# Antibody Fv variants against a bacterial DUF7661 domain-containing protein

Target, a DUF7661 domain-containing protein: MISERFNILGGLFDIERTGGGWSVLSVGNDGKRAPAHFVVPEFVADDELEQFLFDLFHEQAGYKKGGIFRVQR

Starting Fv, numbered sequentially along each chain: VH: QVQLVQSGAEVKKPGASVKVSCKAFGYTFTDYYMHWVRQAPGQGLEWVGWITLKNGNTNYAQKFQGRVTMTRDTSISTAYMELSRLRSDDTAVYYCARSLHAYRPFDIWGQGTMVTVSS VL: DIQMTQSPSSVSASVGDRVTIACRASESISWFLNWYQQRPGKAPQLLIYAVTMLQSGVPSRFSGSGSGTDFTLTINSLQPEDFATYYCQQLNSLPFTFGGGTKLEIK

The two are predicted to dock like this:
């Protein structure tokens, strides 16, 4: 399964469906990946992922416009 | 004026089935998930499962898998939960409750339906 | 399954008191934690979602806090209508599970 890259409030994250769950890795400025400090629950549908991310970051710490989008490759 | 109105109390014998209804008012029924939660007398809350009202997809807690069926009729904004092969420990109040997404809280609950299973 | 443990199971308090109710998850649930109030003979009502977010219409004397596995509901200056049972709920993973409840009684 191909990992999708998201910009979330200026940070980069690689998010992919793995088995029955979600893998969420932060991407540092040096390109190295590490486990992110948030999770996506297994039951979140593929087509609800972006809405889930908006809801998560809005409710956790209110955020500015532009917040969350997929990064084109 | 958003509300969920459930069918009346039921008394059943062991081995029977029960079907509880939950009619929605005051909002767009198909935009939501409907959950079913039960509460045995004097006990806490137990999630039974959900139905996605737009498409009818279901997810049941494993302990009810094979005995519970959740359905809906979008033309009358009504959700249903049917529980089969009833036994005395199924005696409980059964609630319906909505959420906007599966990960969102249950913001509106029905009044509950008492189901009593006794010999 | 994620077990949700509430403490205390019951508490007696007076109008005007400050009460705290604890909820502990058997594994990390991030911010996927809600609180419900249930008055005798009534359906549960949503009180707090996402750990700290007050549902519309809920008085500001209610507040939630915590993270990871340890969460707290606080009621400042208890009112007569607050005597009820309180449940936490996790939405991190299926099956969704509730705490065993904390009954708040008038004394």

All structures and binding effects described here are computed, not measured.

## VH Tyr33→Phe

VH Tyr33, in CDR-H1, only grazes target Glu48, and this mutation removes its hydroxyl. The predicted effect is strongly negative, and the Fv cannot be placed on the target with confidence. The ring's polar group may matter, but such a faint contact does not explain so large a loss. Tyr33 stays.

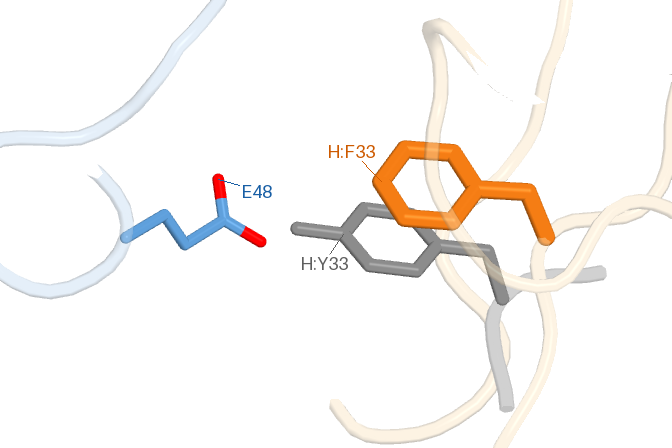
VH Tyr33→Phe near target Glu48, with the old side chain gray, the new one orange and the target blue. Here and below, any dashes link polar atoms that lie close in one sampled model; the text follows the consensus of the predictions, so the two can differ.

## VL Ala50→Tyr

VL Ala50, in CDR-L2, lies just within reach of target Glu59. With tyrosine here, the design is about as likely to bind, by the model, as the parent sequence, which is kept. The new ring rests against target Gln60 and VL Phe32 reaches target Leu56, but these added contacts appear to be worth little.

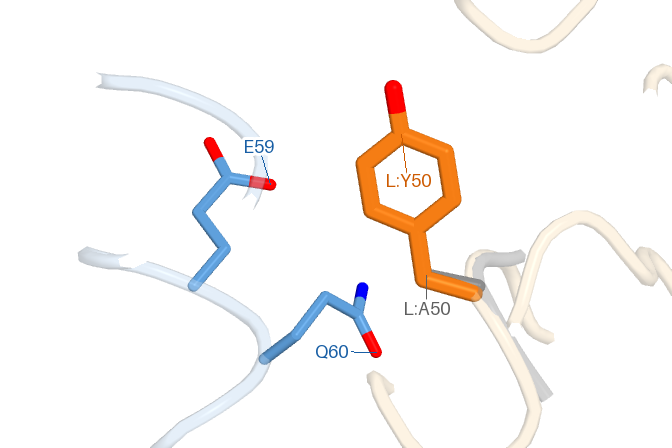
VL Ala50→Tyr with target Glu59 and Gln60.

## VH Thr52→Arg

VH Thr52, in CDR-H2, has no lasting contact with the target. Arginine is strongly favored by the calculation and joins the parent sequence. It forms salt bridges with target Asp47 and Glu48 and lies against the latter. The likely reason is that a long, positive side chain reaches an acidic patch that the short, neutral threonine cannot.

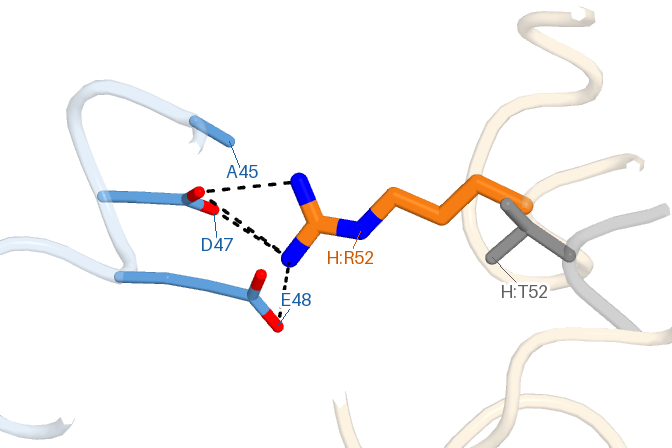
VH Thr52→Arg with target Ala45, Asp47 and Glu48.

## VH Ala102→Pro and VL Asn92→Leu

VH Ala102, in CDR-H3, sits against target Phe43, while VL Asn92, in CDR-L3, brushes target Pro41 and Phe43. The predicted effect of the pair is neutral, and the parent sequence stands. Proline keeps the Phe43 contact, and leucine only skims target Val39, Pro41 and Phe43, so little extra nonpolar surface seems to be buried.

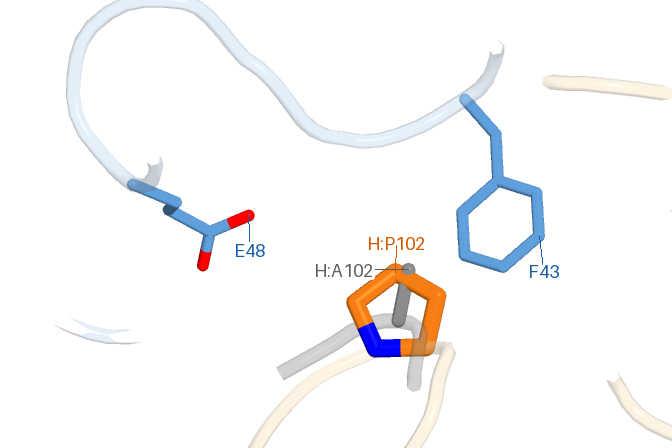
VH Ala102→Pro with target Phe43 and Glu48.

## VH His101→Tyr

In CDR-H3, VH His101 hydrogen-bonds to target Glu48 and lies against both Glu48 and Gln51. Tyrosine leaves the modelled interface about as good as before and is not adopted. It contacts the same residues without the hydrogen bond, which suggests that this bond is dispensable when a ring still fills the space.

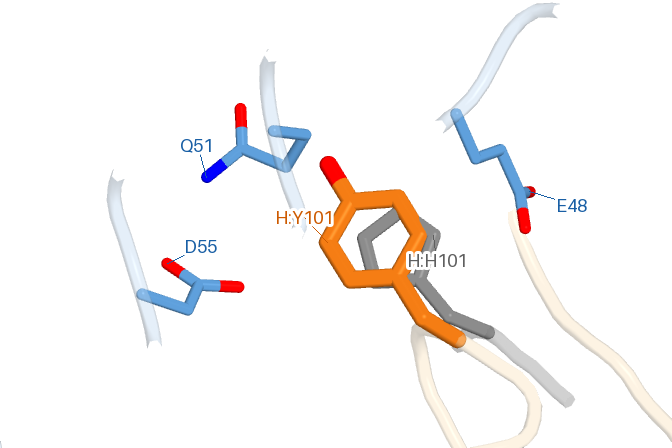
VH His101→Tyr with target Glu48, Gln51 and Asp55.

## VL Leu94→Val

VL Leu94, in CDR-L3, leans on target Phe43. The calculation has no real preference between it and the shorter valine, so leucine remains. Valine still reaches Phe43, and either branched hydrophobic side chain apparently serves.

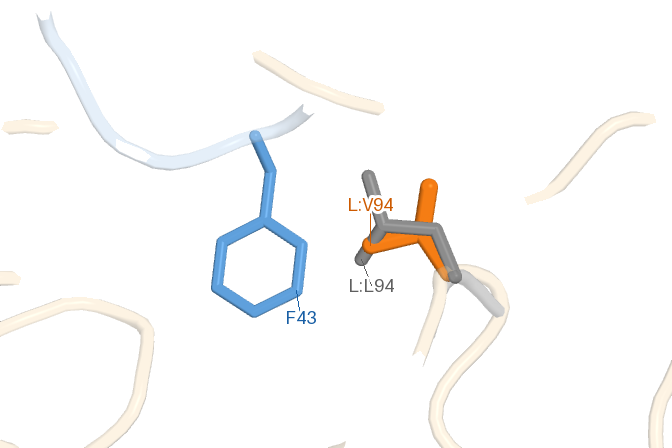
VL Leu94→Val beside target Phe43.

## VH Ala102→Ser and VL Asn92→Leu

This design adds a hydroxyl to VH Ala102, which contacts target Phe43, and again replaces VL Asn92 at the fringe of target Pro41 and Phe43. The modelled interface improves, and both mutations enter the parent sequence.

Serine keeps the Phe43 contact and hydrogen-bonds to target Glu48 through both backbone and side chain, while leucine again only skims target Val39, Pro41 and Phe43. Nearby, VH Tyr103 gains a hydrogen bond to the backbone of target Gln51. VH Arg52 loses its salt bridge and packing with Glu48, and VH His101 its hydrogen bond to that residue. A small donor beside the carboxylate plausibly explains the gain, since the same leucine brings none alongside proline, but neither mutation is tested alone.

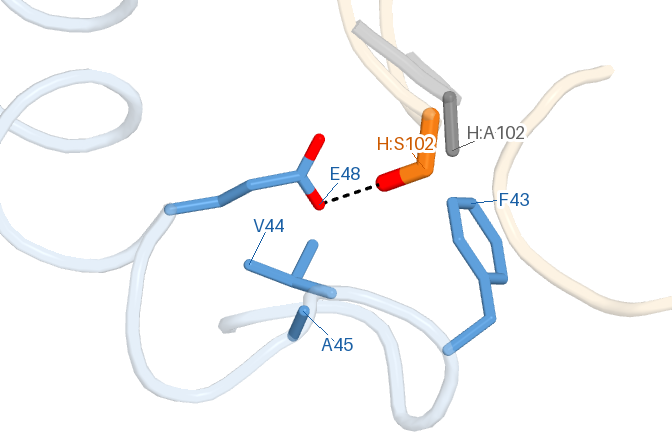
VH Ala102→Ser with target Phe43, Val44, Ala45 and Glu48.

## VL Met53→Asn

VL Met53, in CDR-L2, makes glancing contact with target Glu59. Asparagine is neither favored nor disfavored by the calculation and is not kept. Its contact with Glu59 is just as faint, so the position is probably too peripheral for this swap to matter.

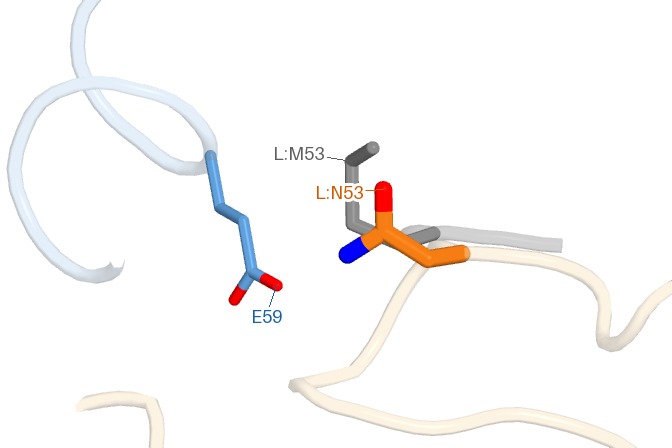
VL Met53→Asn near target Glu59.

## VH Arg104→Thr and VL Phe96→Arg

VH Arg104, in CDR-H3, forms a salt bridge with target Glu59, and VL Phe96, in CDR-L3, rests on target Phe43. Together the mutations make the Fv less likely to bind, by the model, and both are dropped. Threonine holds no stable contact, the new arginine lies against Phe43, and VH Tyr103 also meets Phe43, while VL Trp31 loses target Gln60. The cost could come from the missing salt bridge, from a charge in hydrophobic surroundings, or from both.

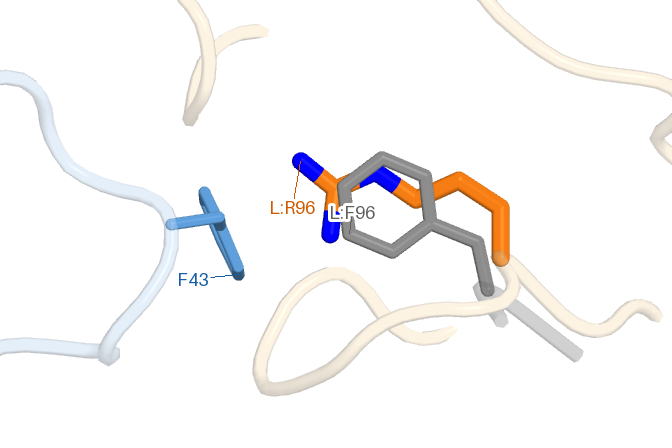
VL Phe96→Arg beside target Phe43.

## VH Tyr33→Trp and VL Trp31→Val

In the current parent sequence, VH Tyr33 lies against target Glu48 and hydrogen-bonds to it. VL Trp31, in CDR-L1, covers target Phe38, Leu56 and Gln60. The predicted effect is negligible, and neither mutation is retained. The new tryptophan contacts Glu48 without the hydrogen bond, VH Tyr103 gains contact with Glu48, and valine only grazes Leu56. Either both changes are tolerated, or better packing around Glu48 offsets a loss on the VL side.

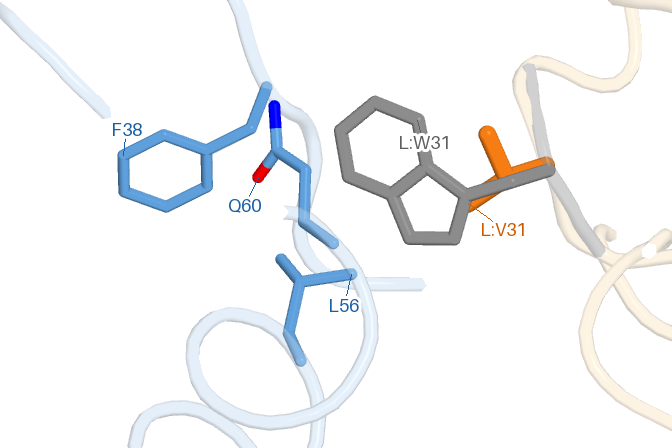
VL Trp31→Val with target Phe38, Leu56 and Gln60.

## VH Tyr33→Ser and VH His101→Asn

Small polar residues replace the rings of VH Tyr33, bonded to target Glu48, and VH His101, set against target Gln51. The modelled interface deteriorates sharply, and the parent sequence is kept. Serine loses touch with the target, asparagine only brushes Glu48 and Gln51, and VH Ser102 no longer rests on target Phe43. The smaller side chains probably leave this part of the helix poorly covered, though their separate effects are unknown.

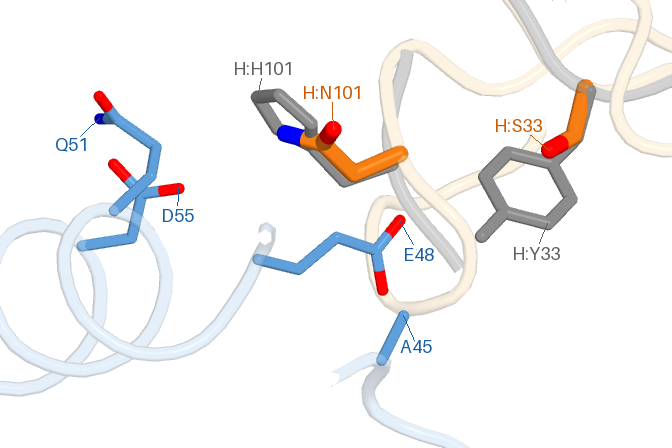
VH His101→Asn and VH Tyr33→Ser with target Ala45, Glu48, Gln51 and Asp55.

## VH Tyr103→Arg and VL Ser30→Lys

VH Tyr103, in CDR-H3, nestles against target Val44, Phe52 and Asp55, hydrogen-bonding to Asp55 and to the backbone of target Gln51 and Phe52. VL Ser30, in CDR-L1, has no consistent contact. This design is strongly disfavored by the calculation and is set aside. No reliable bound arrangement emerges, so new contacts cannot be assigned. Arginine may fit the partly hydrophobic tyrosine site poorly despite the nearby acid, but the lysine could also contribute.

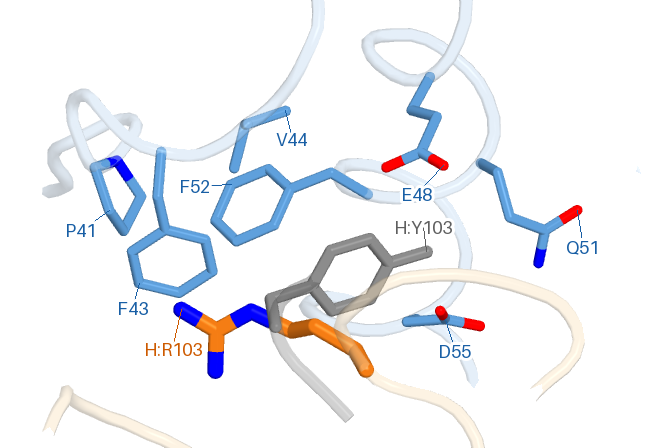
VH Tyr103→Arg among target residues including Val44, Gln51, Phe52 and Asp55.

## VH Tyr103→Gly

This mutation removes the VH Tyr103 side chain from its place against target Val44, Phe52 and Asp55. The predicted effect is negative, so tyrosine stays. Glycine makes only slight contact with target Phe43. VH Arg52 regains its packing and salt bridge with target Glu48, but VH Lys54 loses a salt bridge to target Asp47, and VH Ser102 its backbone bond to Glu48. The tyrosine's combination of ring packing and hydrogen bonding is probably what the design misses.

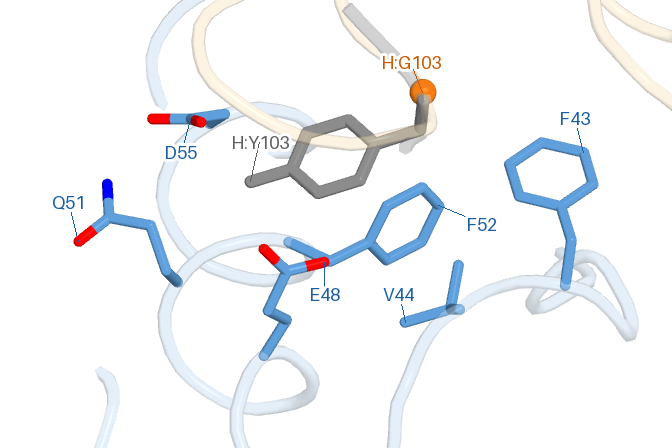
VH Tyr103→Gly among target residues including Phe43, Val44, Phe52 and Asp55.

## VH Tyr33→Lys and VL Trp31→Met

Flexible chains replace VH Tyr33, a partner of target Glu48, and VL Trp31, which spans target Phe38, Leu56 and Gln60. By the model, the design is far less likely to bind, and it is not carried forward. Lysine forms a salt bridge with Glu48, while methionine retains only Leu56. The new charge pair apparently cannot make up for the lost aromatic packing, although the loss cannot be assigned to either mutation.

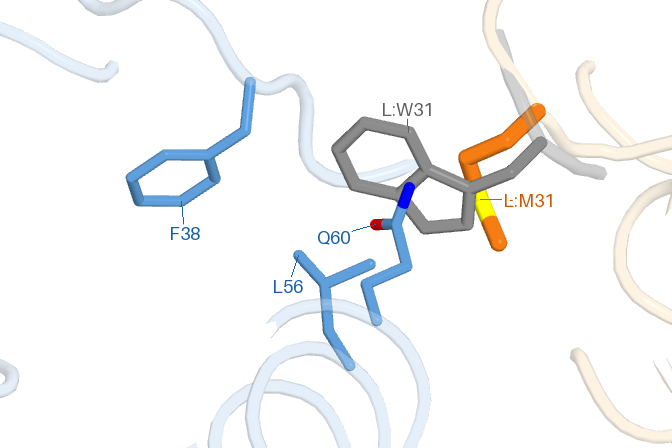
VL Trp31→Met with target Phe38, Leu56 and Gln60.

## VH Ser102→Ile and VL Trp31→Met

VH Ser102 touches target Phe43 and hydrogen-bonds to target Glu48, and VL Trp31 lies over target Phe38, Leu56 and Gln60. Changing both has a large negative predicted effect, so the parent sequence stands. Isoleucine keeps Phe43 but not the bonds to Glu48, and methionine again holds only Leu56. VH Arg52 and His101 re-engage Glu48, while VH Lys54 loses its salt bridge to target Asp47. A bulky nonpolar group beside the carboxylate may be costly, as may the methionine, which is shared with the previous design.

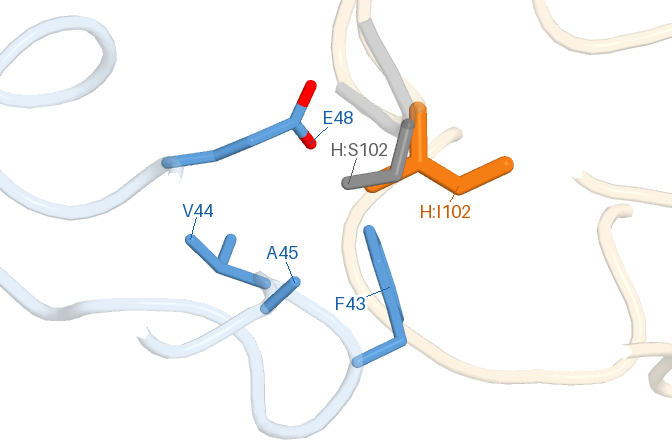
VH Ser102→Ile with target Phe43, Val44, Ala45 and Glu48.

## VL Phe96→Ser

VL Phe96 is among the side chains surrounding target Phe43. With serine in its place, the modelled interface holds roughly level, and phenylalanine is kept. Serine has no persistent contact, but VL Leu91 now meets Phe43 and VL Leu92 settles against target Pro41, which may compensate.

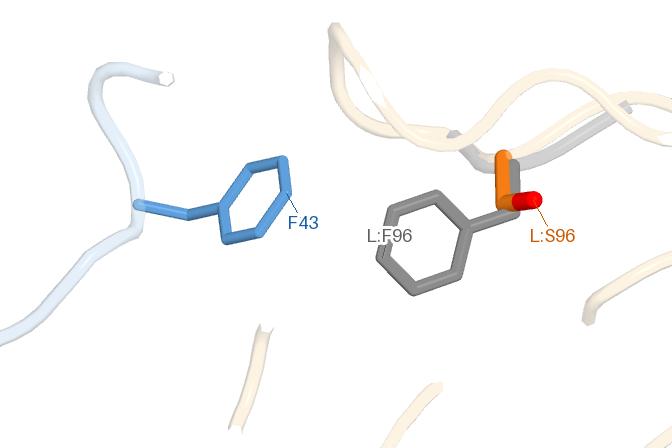
VL Phe96→Ser near target Phe43.

## VL Ser30→Tyr

A large ring replaces VL Ser30, which has no regular partner on the target. The predicted effect is essentially nil, and serine remains. Tyrosine reaches target Val39, but this contact at the rim seems to add little.

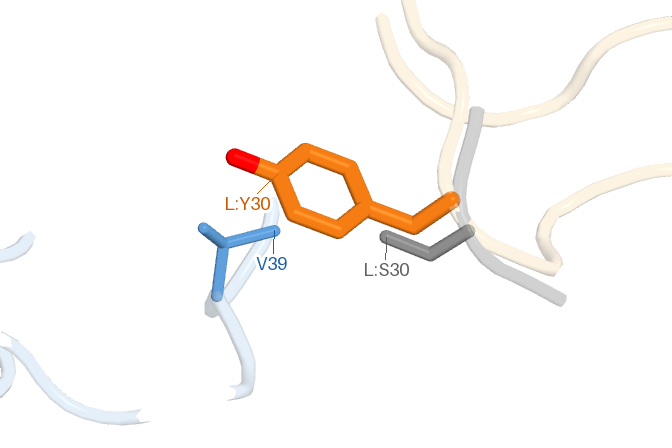
VL Ser30→Tyr beside target Val39.

## Final sequence and target preferences

The best design carries VH Thr52→Arg, VH Ala102→Ser and VL Asn92→Leu. The calculation strongly favors it over the start, with moderate confidence in the predicted interface.

Final Fv: VH: QVQLVQSGAEVKKPGASVKVSCKAFGYTFTDYYMHWVRQAPGQGLEWVGWIRLKNGNTNYAQKFQGRVTMTRDTSISTAYMELSRLRSDDTAVYYCARSLHSYRPFDIWGQGTMVTVSS VL: DIQMTQSPSSVSASVGDRVTIACRASESISWFLNWYQQRPGKAPQLLIYAVTMLQSGVPSRFSGSGSGTDFTLTINSLQPEDFATYYCQQLLSLPFTFGGGTKLEIK

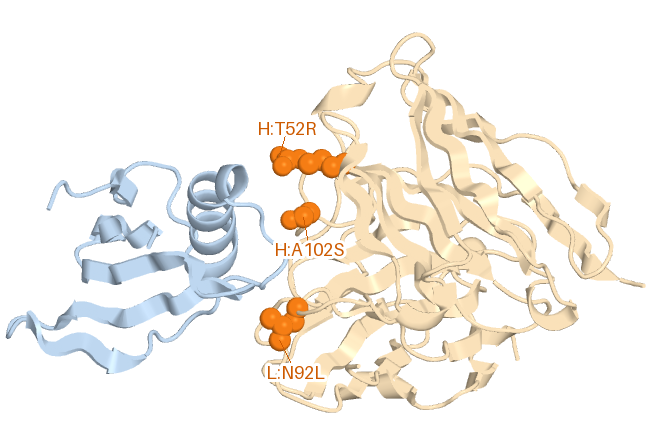
The final complex, with the target pale blue, the Fv pale orange and side chains that differ from the start as orange spheres.

Along the target's acidic helical surface, the predictions favor well-placed positive charges and hydrogen-bond donors. VH Arg52, the clearest single gain, joins VH Lys54 at target Asp47, and VH Arg104 pairs with target Glu59. Target Glu48 appears to suit a small donor such as serine at VH 102 and an aromatic with a polar group at VH 33, where tyrosine is retained and tryptophan is tolerated in a paired design. The predictions also favor tyrosine at VH 103 and accept either histidine or tyrosine at VH 101.

The target's nonpolar surface is met by VH Trp50, VL Leu94 and VL Phe96 around Phe43, by VL Phe32 at Pro41 and Phe52, and by VL Trp31 at Phe38 and Leu56. There is some latitude here, as VL 94 accepts valine and VL 96 serine.

The predictions argue against phenylalanine at VH 33 and against removing VH Tyr103. On the evidence of paired mutations only, they also disfavor shrinking VH 33 and 101 together, combining methionine at VL 31 with lysine at VH 33 or isoleucine at VH 102, and trading VH Arg104 for an arginine at VL 96. Added rim contacts from VL 30 or VL 50 bring no predicted benefit.